# Side-chain preferences of a minibinder against a CREG-like β-barrel

Target sequence: MKKGELECEVRALLASQNLGLLSTYAPEGGDDKAAGFPFGSMVRFVIGQSEENKGMPIVMLSRIAEHSKHIALQNKVSLLVSGNVDTEKDAQQTARLTLLGEMEKLSLDTSPFQQDSEVYFQEFAETREYFQMLDFDFYRLKITKGRYIGGFARAHWLKAEQFA

Starting binder sequence: GRKVLMLNILDDNGDEYLIIKSKKTGKSLSFKLDKKTGKWTKVDLKVIQEIMADRPPEEVKTTPIKNFNFSSKGLSKEDQELAKEAAAEIKN

Here is the predicted structure of the unmutated complex.
């Protein structure tokens, strides 16, 4: 792969998708019903636009969701993002990206919160009302590393700085 | 403008729920429609939060509310005034 092509492909995938599989983990020995197992959930995301969160997924999570309870216990997660199958192309061309990192709550009434929550609300307009009426919080995924699979045998690890 | 935010949610079983919230105080009340009586009865917010938990928020269905005939059971006088204000806004 040519220099810079990997980063462009990864950035394009993240910019084109807004649904991912979030994997969280509640440690063994707790009262969580999923304790000791990875737990998968579907989440919608946008890519942060604030200077602090540029390039990082932003999600809106209910305080009482299982994944939120897990994140409060330990916040290392993965987010799997898959491209769409092109009906006119071989399914082997479907790109996949696994982001590994830490889920971090955005502080209310800060500039990054205001900027990045607005990106989310512009993409998912009805969620503004849900945020006003219910107990949701915004999080960023602070990316530590990623695993990109761009097709047959095209697999790459990426460092955090390659997502900015 | 109007002083009450309202959100009507429909769960997978066809049960209807309503959250009302005062813009002035931030106080909220939650209700479930009793299909047998046609009255909205107070429920814990956690019931509604559980409907919305673990799924993308946009997958939860909403529906317009037709009328809001609520039970006063479990409501303080201040809560009843908020509910009356919401009912008046729905009728208009």

The target is a CREG-like β-barrel domain-containing protein from Oceanospirillales. The 92-residue binder rests its first two strands against a target helix bearing Tyr130 and Met133. Its first helix and the following loop extend across the target's Leu134, Asp135, Ile64 to Glu66, and Arg44. All structures and binding outcomes here are computational predictions, and none has been measured. Every mutation is in the binder, and each mutant is compared with its parent, the best design up to that point.

## The first helix and neighboring strands

In Gln49Asn/Glu58Ser, the original glutamine touches the target's Ile64 and hydrogen-bonds to its Asp135, while the glutamate forms a salt bridge with its Arg44. The mutant is predicted to be better able to bind and becomes the parent. Asn49 hydrogen-bonds to both Asp135 and its backbone, whereas Ser58 only grazes the target. The shorter amide may fit better, although the two mutations cannot be separated.

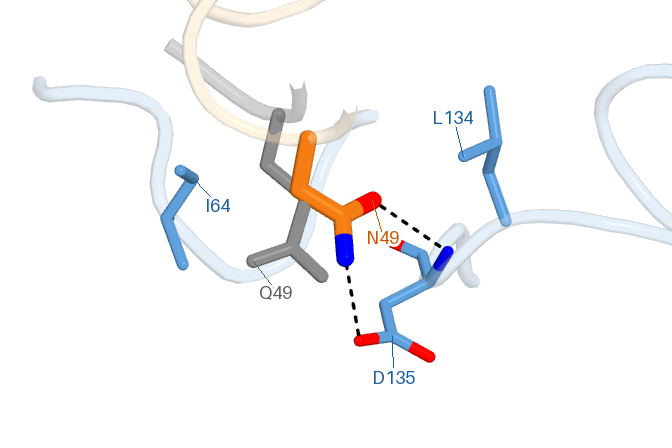
Gln49Asn beside target Ile64, Leu134 and Asp135, with the old side chain gray, the new one orange and target residues blue. Throughout, dashed lines are the polar contacts of just the one model drawn; a bond that most other predictions lack is treated as absent in the text.

Asn49Lys/Asp54Glu replaces that amide and lengthens a loop aspartate that has no steady contact in this parent. With these mutations, the binder is expected to bind less avidly. Lys49 forms a salt bridge with target Asp135 but loses the backbone hydrogen bond, and Glu54 finds no lasting partner. Charge pairing seems a poor substitute for the amide's geometry.

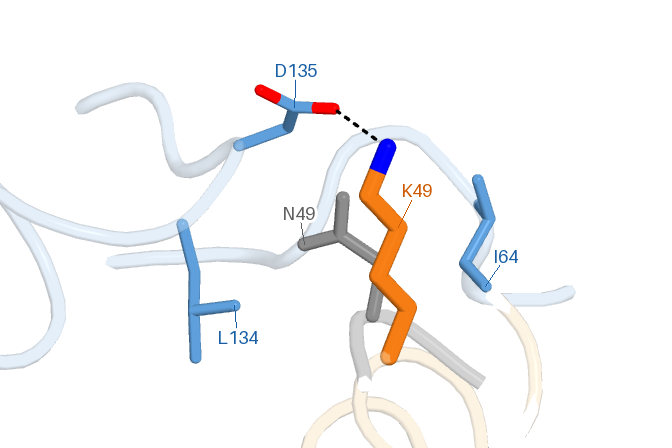
Asn49Lys with target Ile64, Leu134 and Asp135.

Met6Ala shortens a first-strand residue that only brushes the target's Glu129 and Met133. It makes for an essentially unchanged binder in the predictions, and the parent stays. Alanine is equally peripheral, suggesting that the methionine contributes little.

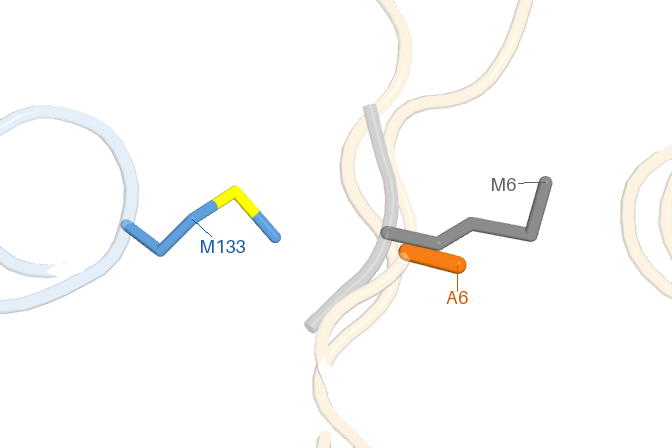
Met6Ala near target Met133.

Lys21Leu/Ile48Tyr alters a lysine that hydrogen-bonds to the backbone of target Gln132 and lies against Met133, together with an isoleucine resting on target Leu134. The pair produces a large predicted loss in binding, and the binder cannot be placed reliably. Leucine cannot donate a side-chain hydrogen bond, and tyrosine may crowd the helix contact, but either explanation is conjecture.

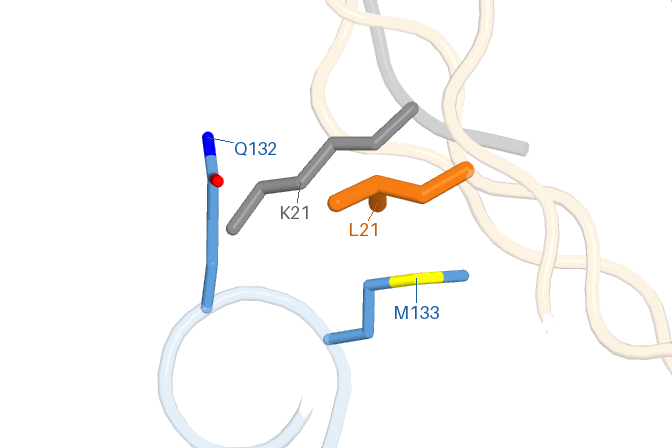
Lys21Leu with target Gln132 and Met133.

Ile19Val trims a second-strand residue touching the target's Met133 and Leu134. This mutant is predicted to outperform the parent and replaces it. Val19 keeps the Met133 contact, while the binder's Leu7 now reaches Leu134. Removing one methylene group may let the hydrophobic cluster settle more comfortably.

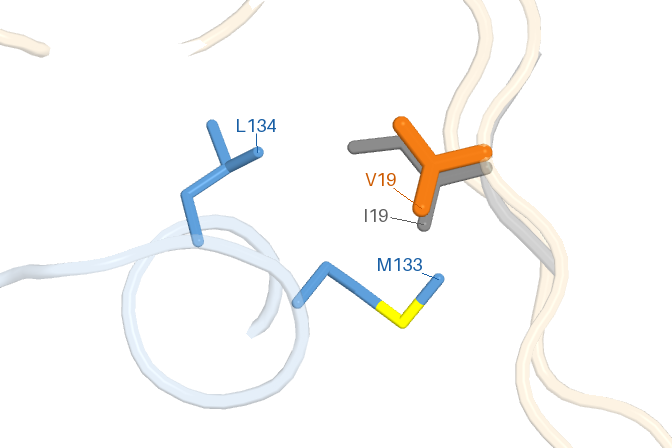
Ile19Val with target Met133 and Leu134.

## The loop and the strands around Met133

Asp54Gly/Pro56Phe changes two loop residues. In this parent, the aspartate touches target Ala65 and Glu66, hydrogen-bonding to the latter's backbone despite their like charges, and the proline touches target Met42. The mutant is expected to be about as able to bind as before and is not retained. Phe56 spreads over Leu19, Met42 and Arg44 of the target, while Gly54 loses contact, so a gain may offset a loss.

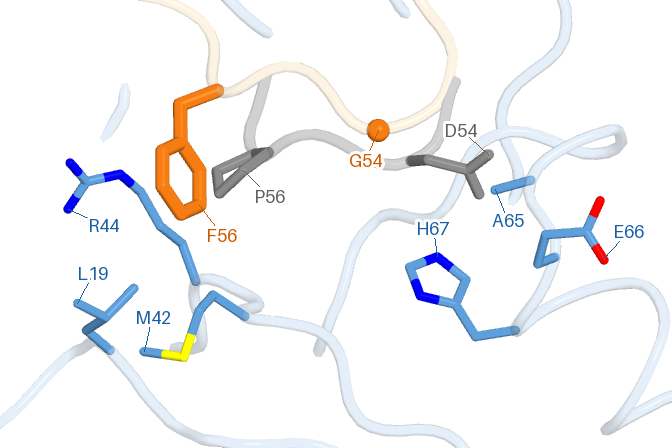
Asp54Gly/Pro56Phe with target Leu19, Met42, Arg44, Ala65 and Glu66.

Arg2Lys/Asn8Gln makes conservative substitutions at two positions without steady target contacts. The binder is predicted to bind more avidly, and both mutations are carried forward. Neither new residue engages the target, so the contacts do not explain the gain.

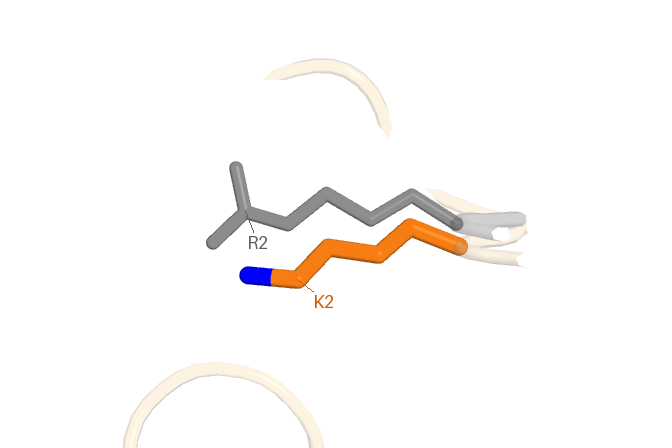
Arg2Lys, with no target residue close enough to be drawn.

Lys21Arg keeps the positive charge of the residue that meets the target's Gln132 backbone and Met133. It makes for a worse predicted binder. Arginine preserves both interactions, leaving the cause unclear, although its broader guanidinium group may fit less easily.

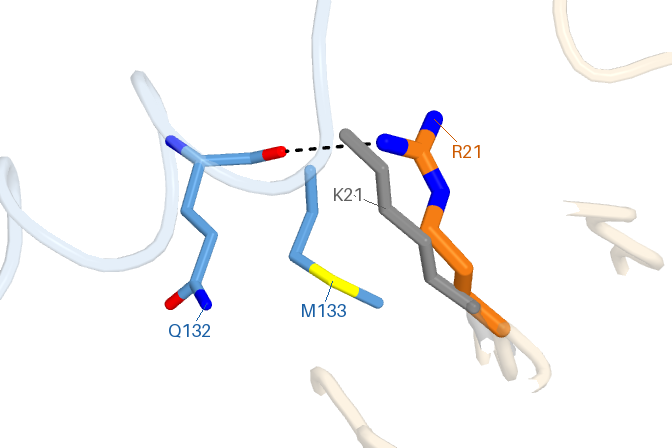
Lys21Arg with target Gln132 and Met133.

Ile48Thr/Ala53Glu changes helix residues that rest on target Leu134 and Ala65, respectively. The mutations produce a large computed loss in binding, with no dependable arrangement of the complex. Threonine offers less hydrophobic surface, and glutamate would bring bulk and negative charge near the target's Glu66. Either could be responsible.

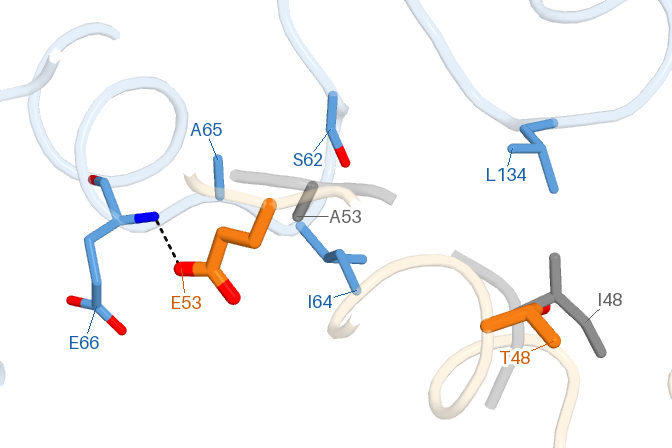
Ile48Thr/Ala53Glu with target Ile64, Ala65, Glu66 and Leu134.

Ile20Lys/Pro57Ala replaces a strand isoleucine that skims target Met133 and a loop proline lying against target Arg44 and Thr127. The mutant is predicted to fall far short of the parent. Lys20 remains marginal, Ala57 touches Thr127 and Tyr130, and the binder's first strand shifts its contacts, with Val4 meeting target Glu129 and Gln132 as Leu5 leaves Met133. A more flexible loop or a destabilized sheet could account for this.

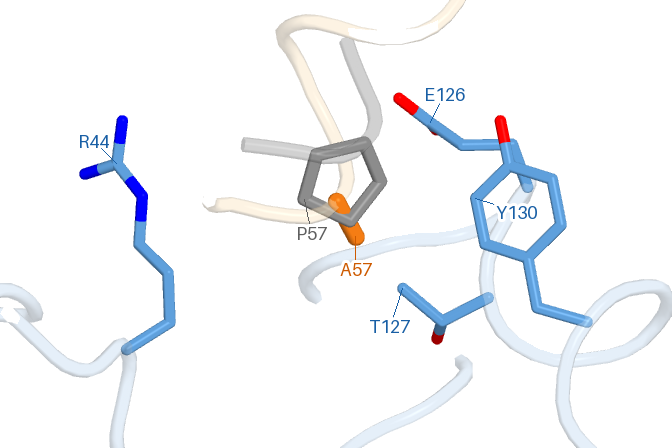
Pro57Ala with target Arg44, Glu126, Thr127 and Tyr130.

Lys21Thr/Pro57Asn removes the lysine bonded to the target's Gln132 backbone and the same proline on Arg44 and Thr127. The mutant is modelled as less able to bind. Thr21 still touches Met133 but loses the hydrogen bond, and Asn57 has no consistent contact. A new hydrogen bond from binder Ser28 to the Met133 backbone apparently fails to compensate.

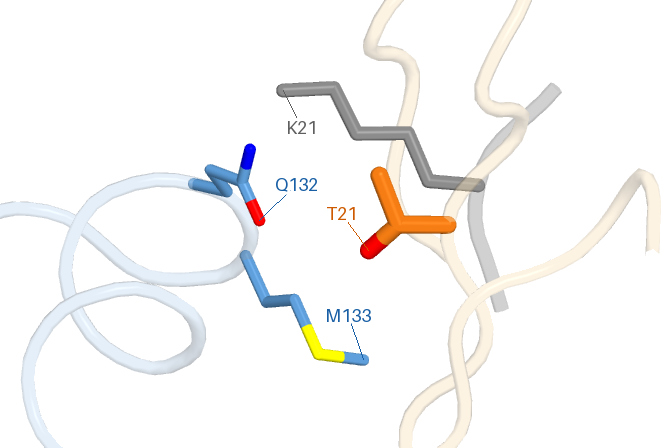
Lys21Thr with target Gln132 and Met133.

Asp54Glu/Pro56Leu returns to two loop residues that, in the current parent, make only glancing contacts: the aspartate with target Ala65 and His67, the proline with target Arg44. With this pair, the binder is expected to bind more avidly, and the mutant becomes the parent. Glu54 lies against Ala65 and Glu66 and hydrogen-bonds to the Glu66 backbone, despite the nearby like charge. Leu56 covers the target's Leu19, Met42 and Val43. Nonpolar packing plausibly helps, particularly as Glu54 also appeared in an earlier, less favored mutant, but neither mutation is tested alone.

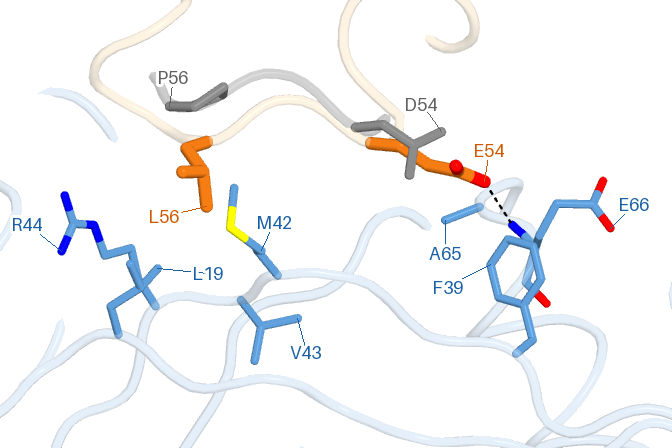
Asp54Glu/Pro56Leu with target Leu19, Met42, Val43, Ala65 and Glu66.

## The periphery and the main contact surfaces

Met6Phe/Glu50Lys enlarges the residue brushing target Glu129 and Met133 and reverses the charge of one touching target Ile64. It makes for a binder of about the same predicted strength and is set aside. Phe6 stays peripheral and Lys50 still touches Ile64, suggesting that this contact depends more on the aliphatic stem than on charge.

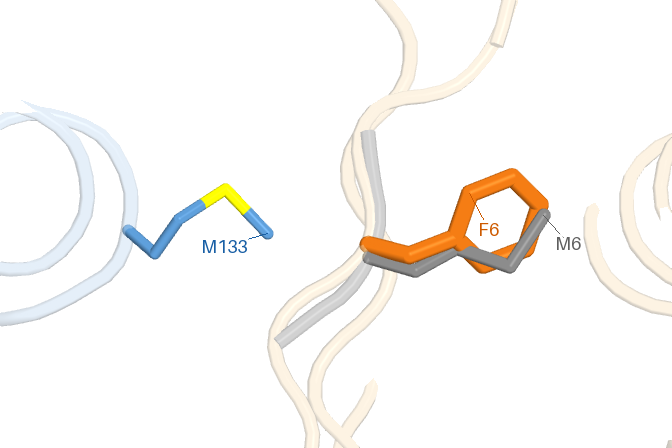
Met6Phe near target Met133.

Leu29Gly/Ile90Val shrinks residues in the third strand and second helix, neither in steady contact with the target. The pair produces a predicted loss in binding. Both remain off the interface, and the only added contact is between binder Leu5 and target Gln132. The contacts offer no explanation, though the binder's own fold may be weakened.

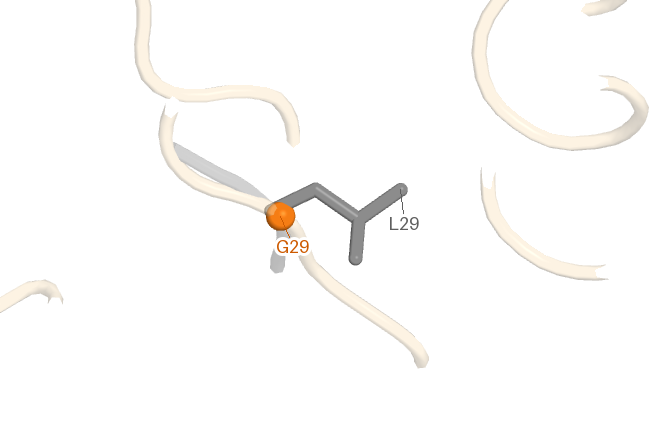
Leu29Gly, with no target residue within drawing distance.

Met6Phe is next made alone, at the position skirting target Glu129 and Met133. It is expected to roughly match the parent, which is kept. The ring gains no substantial contact, and together with the alanine result this suggests that size matters little here.

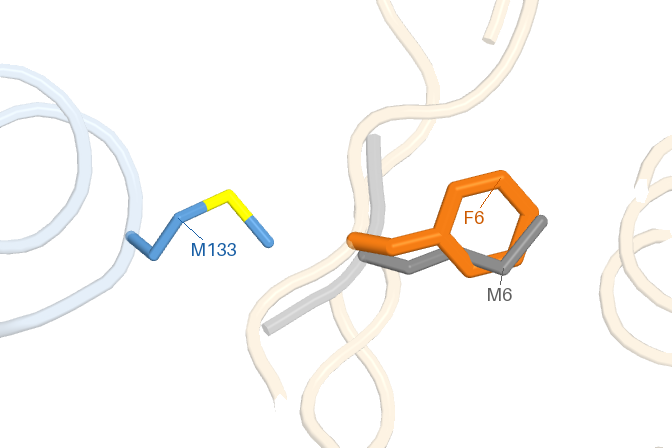
Met6Phe as a single mutation, near target Met133.

Lys21Leu/Asn49Gln changes the lysine bonded to the target's Gln132 backbone and the asparagine that touches Ile64 and hydrogen-bonds to Asp135. The mutant is computed to be less able to bind. Leu21 still rests on Met133 and Gln49 on Asp135, but their hydrogen bonds disappear, a likely cause. The loss is milder than with Lys21Leu/Ile48Tyr, hinting that tyrosine contributed there, although the parents differ.

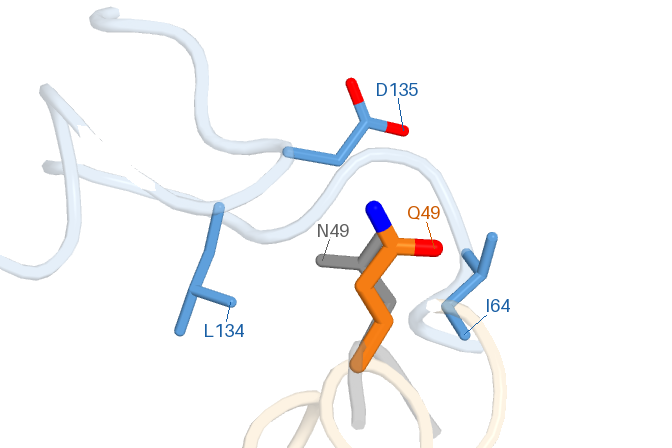
Asn49Gln with target Ile64, Leu134 and Asp135.

Leu56Pro/Ile90Ala restores proline in place of the leucine covering target Leu19, Met42 and Val43, and truncates the isoleucine away from the interface. The binder is predicted to bind far less avidly. Neither new residue holds a target contact, and the binder's Glu54 and Pro57 stop packing against target Glu66 and Glu126, respectively. The loop seems to lose its hydrophobic anchor, but since earlier parents tolerated Pro56, Ala90 may share responsibility.

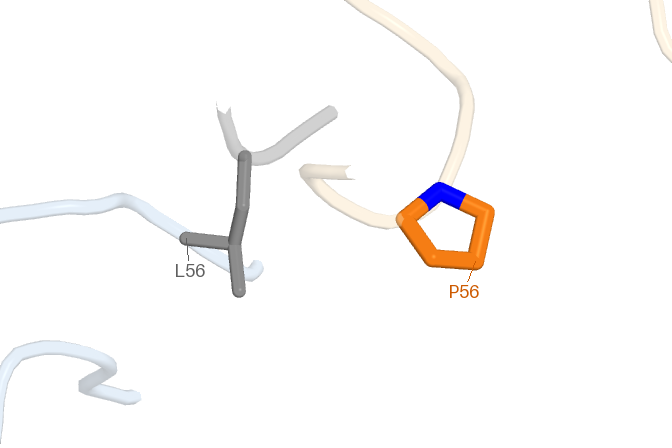
Leu56Pro, with the old binder laid onto the new pose and no target residue close enough to be drawn.

## The interface as a whole

The best design carries Arg2Lys/Asn8Gln/Ile19Val/Gln49Asn/Asp54Glu/Pro56Leu/Glu58Ser. It is predicted to bind far better than the starting binder, with a confidently modelled interface.

Final binder sequence: GKKVLMLQILDDNGDEYLVIKSKKTGKSLSFKLDKKTGKWTKVDLKVINEIMAERLPSEVKTTPIKNFNFSSKGLSKEDQELAKEAAAEIKN

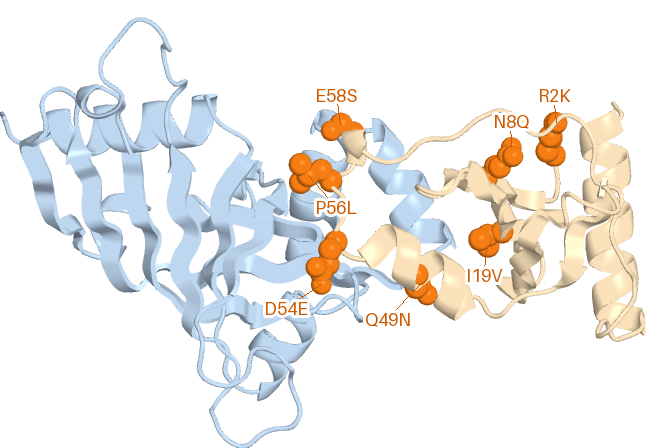
The final complex, with the target pale blue, the binder pale orange and side chains that differ from the start shown as orange spheres.

The predictions favor a closely fitted hydrophobic surface over the target's Tyr130, Met133 and Leu134, supplied by the binder's Leu5, Leu7, Val19, Ile48, Met52 and Val60, with valine preferred to isoleucine at 19. Beside it, they favor two binder side chains that reach the target backbone: Lys21 at Gln132 and Asn49 at Asp135. Further along, the preferred binder has a small Ala53 against target Ile64 and Ala65, Glu54 reaching the Glu66 backbone, a nonpolar Leu56 on Leu19, Met42 and Val43, and Pro57 against Arg44, Glu126 and Thr127.

Binder position 6 appears tolerant of size and position 50 of charge, while the Glu58 salt bridge seems dispensable. The predictions disfavor arginine at 21. On the less certain evidence of paired mutations, they also argue against leucine or threonine at 21, lysine or glutamine at 49, tyrosine or threonine at 48, glutamate at 53, replacing Pro57 or returning to Pro56, and shrinking or charging the binder's hydrophobic residues at 20, 29 and 90.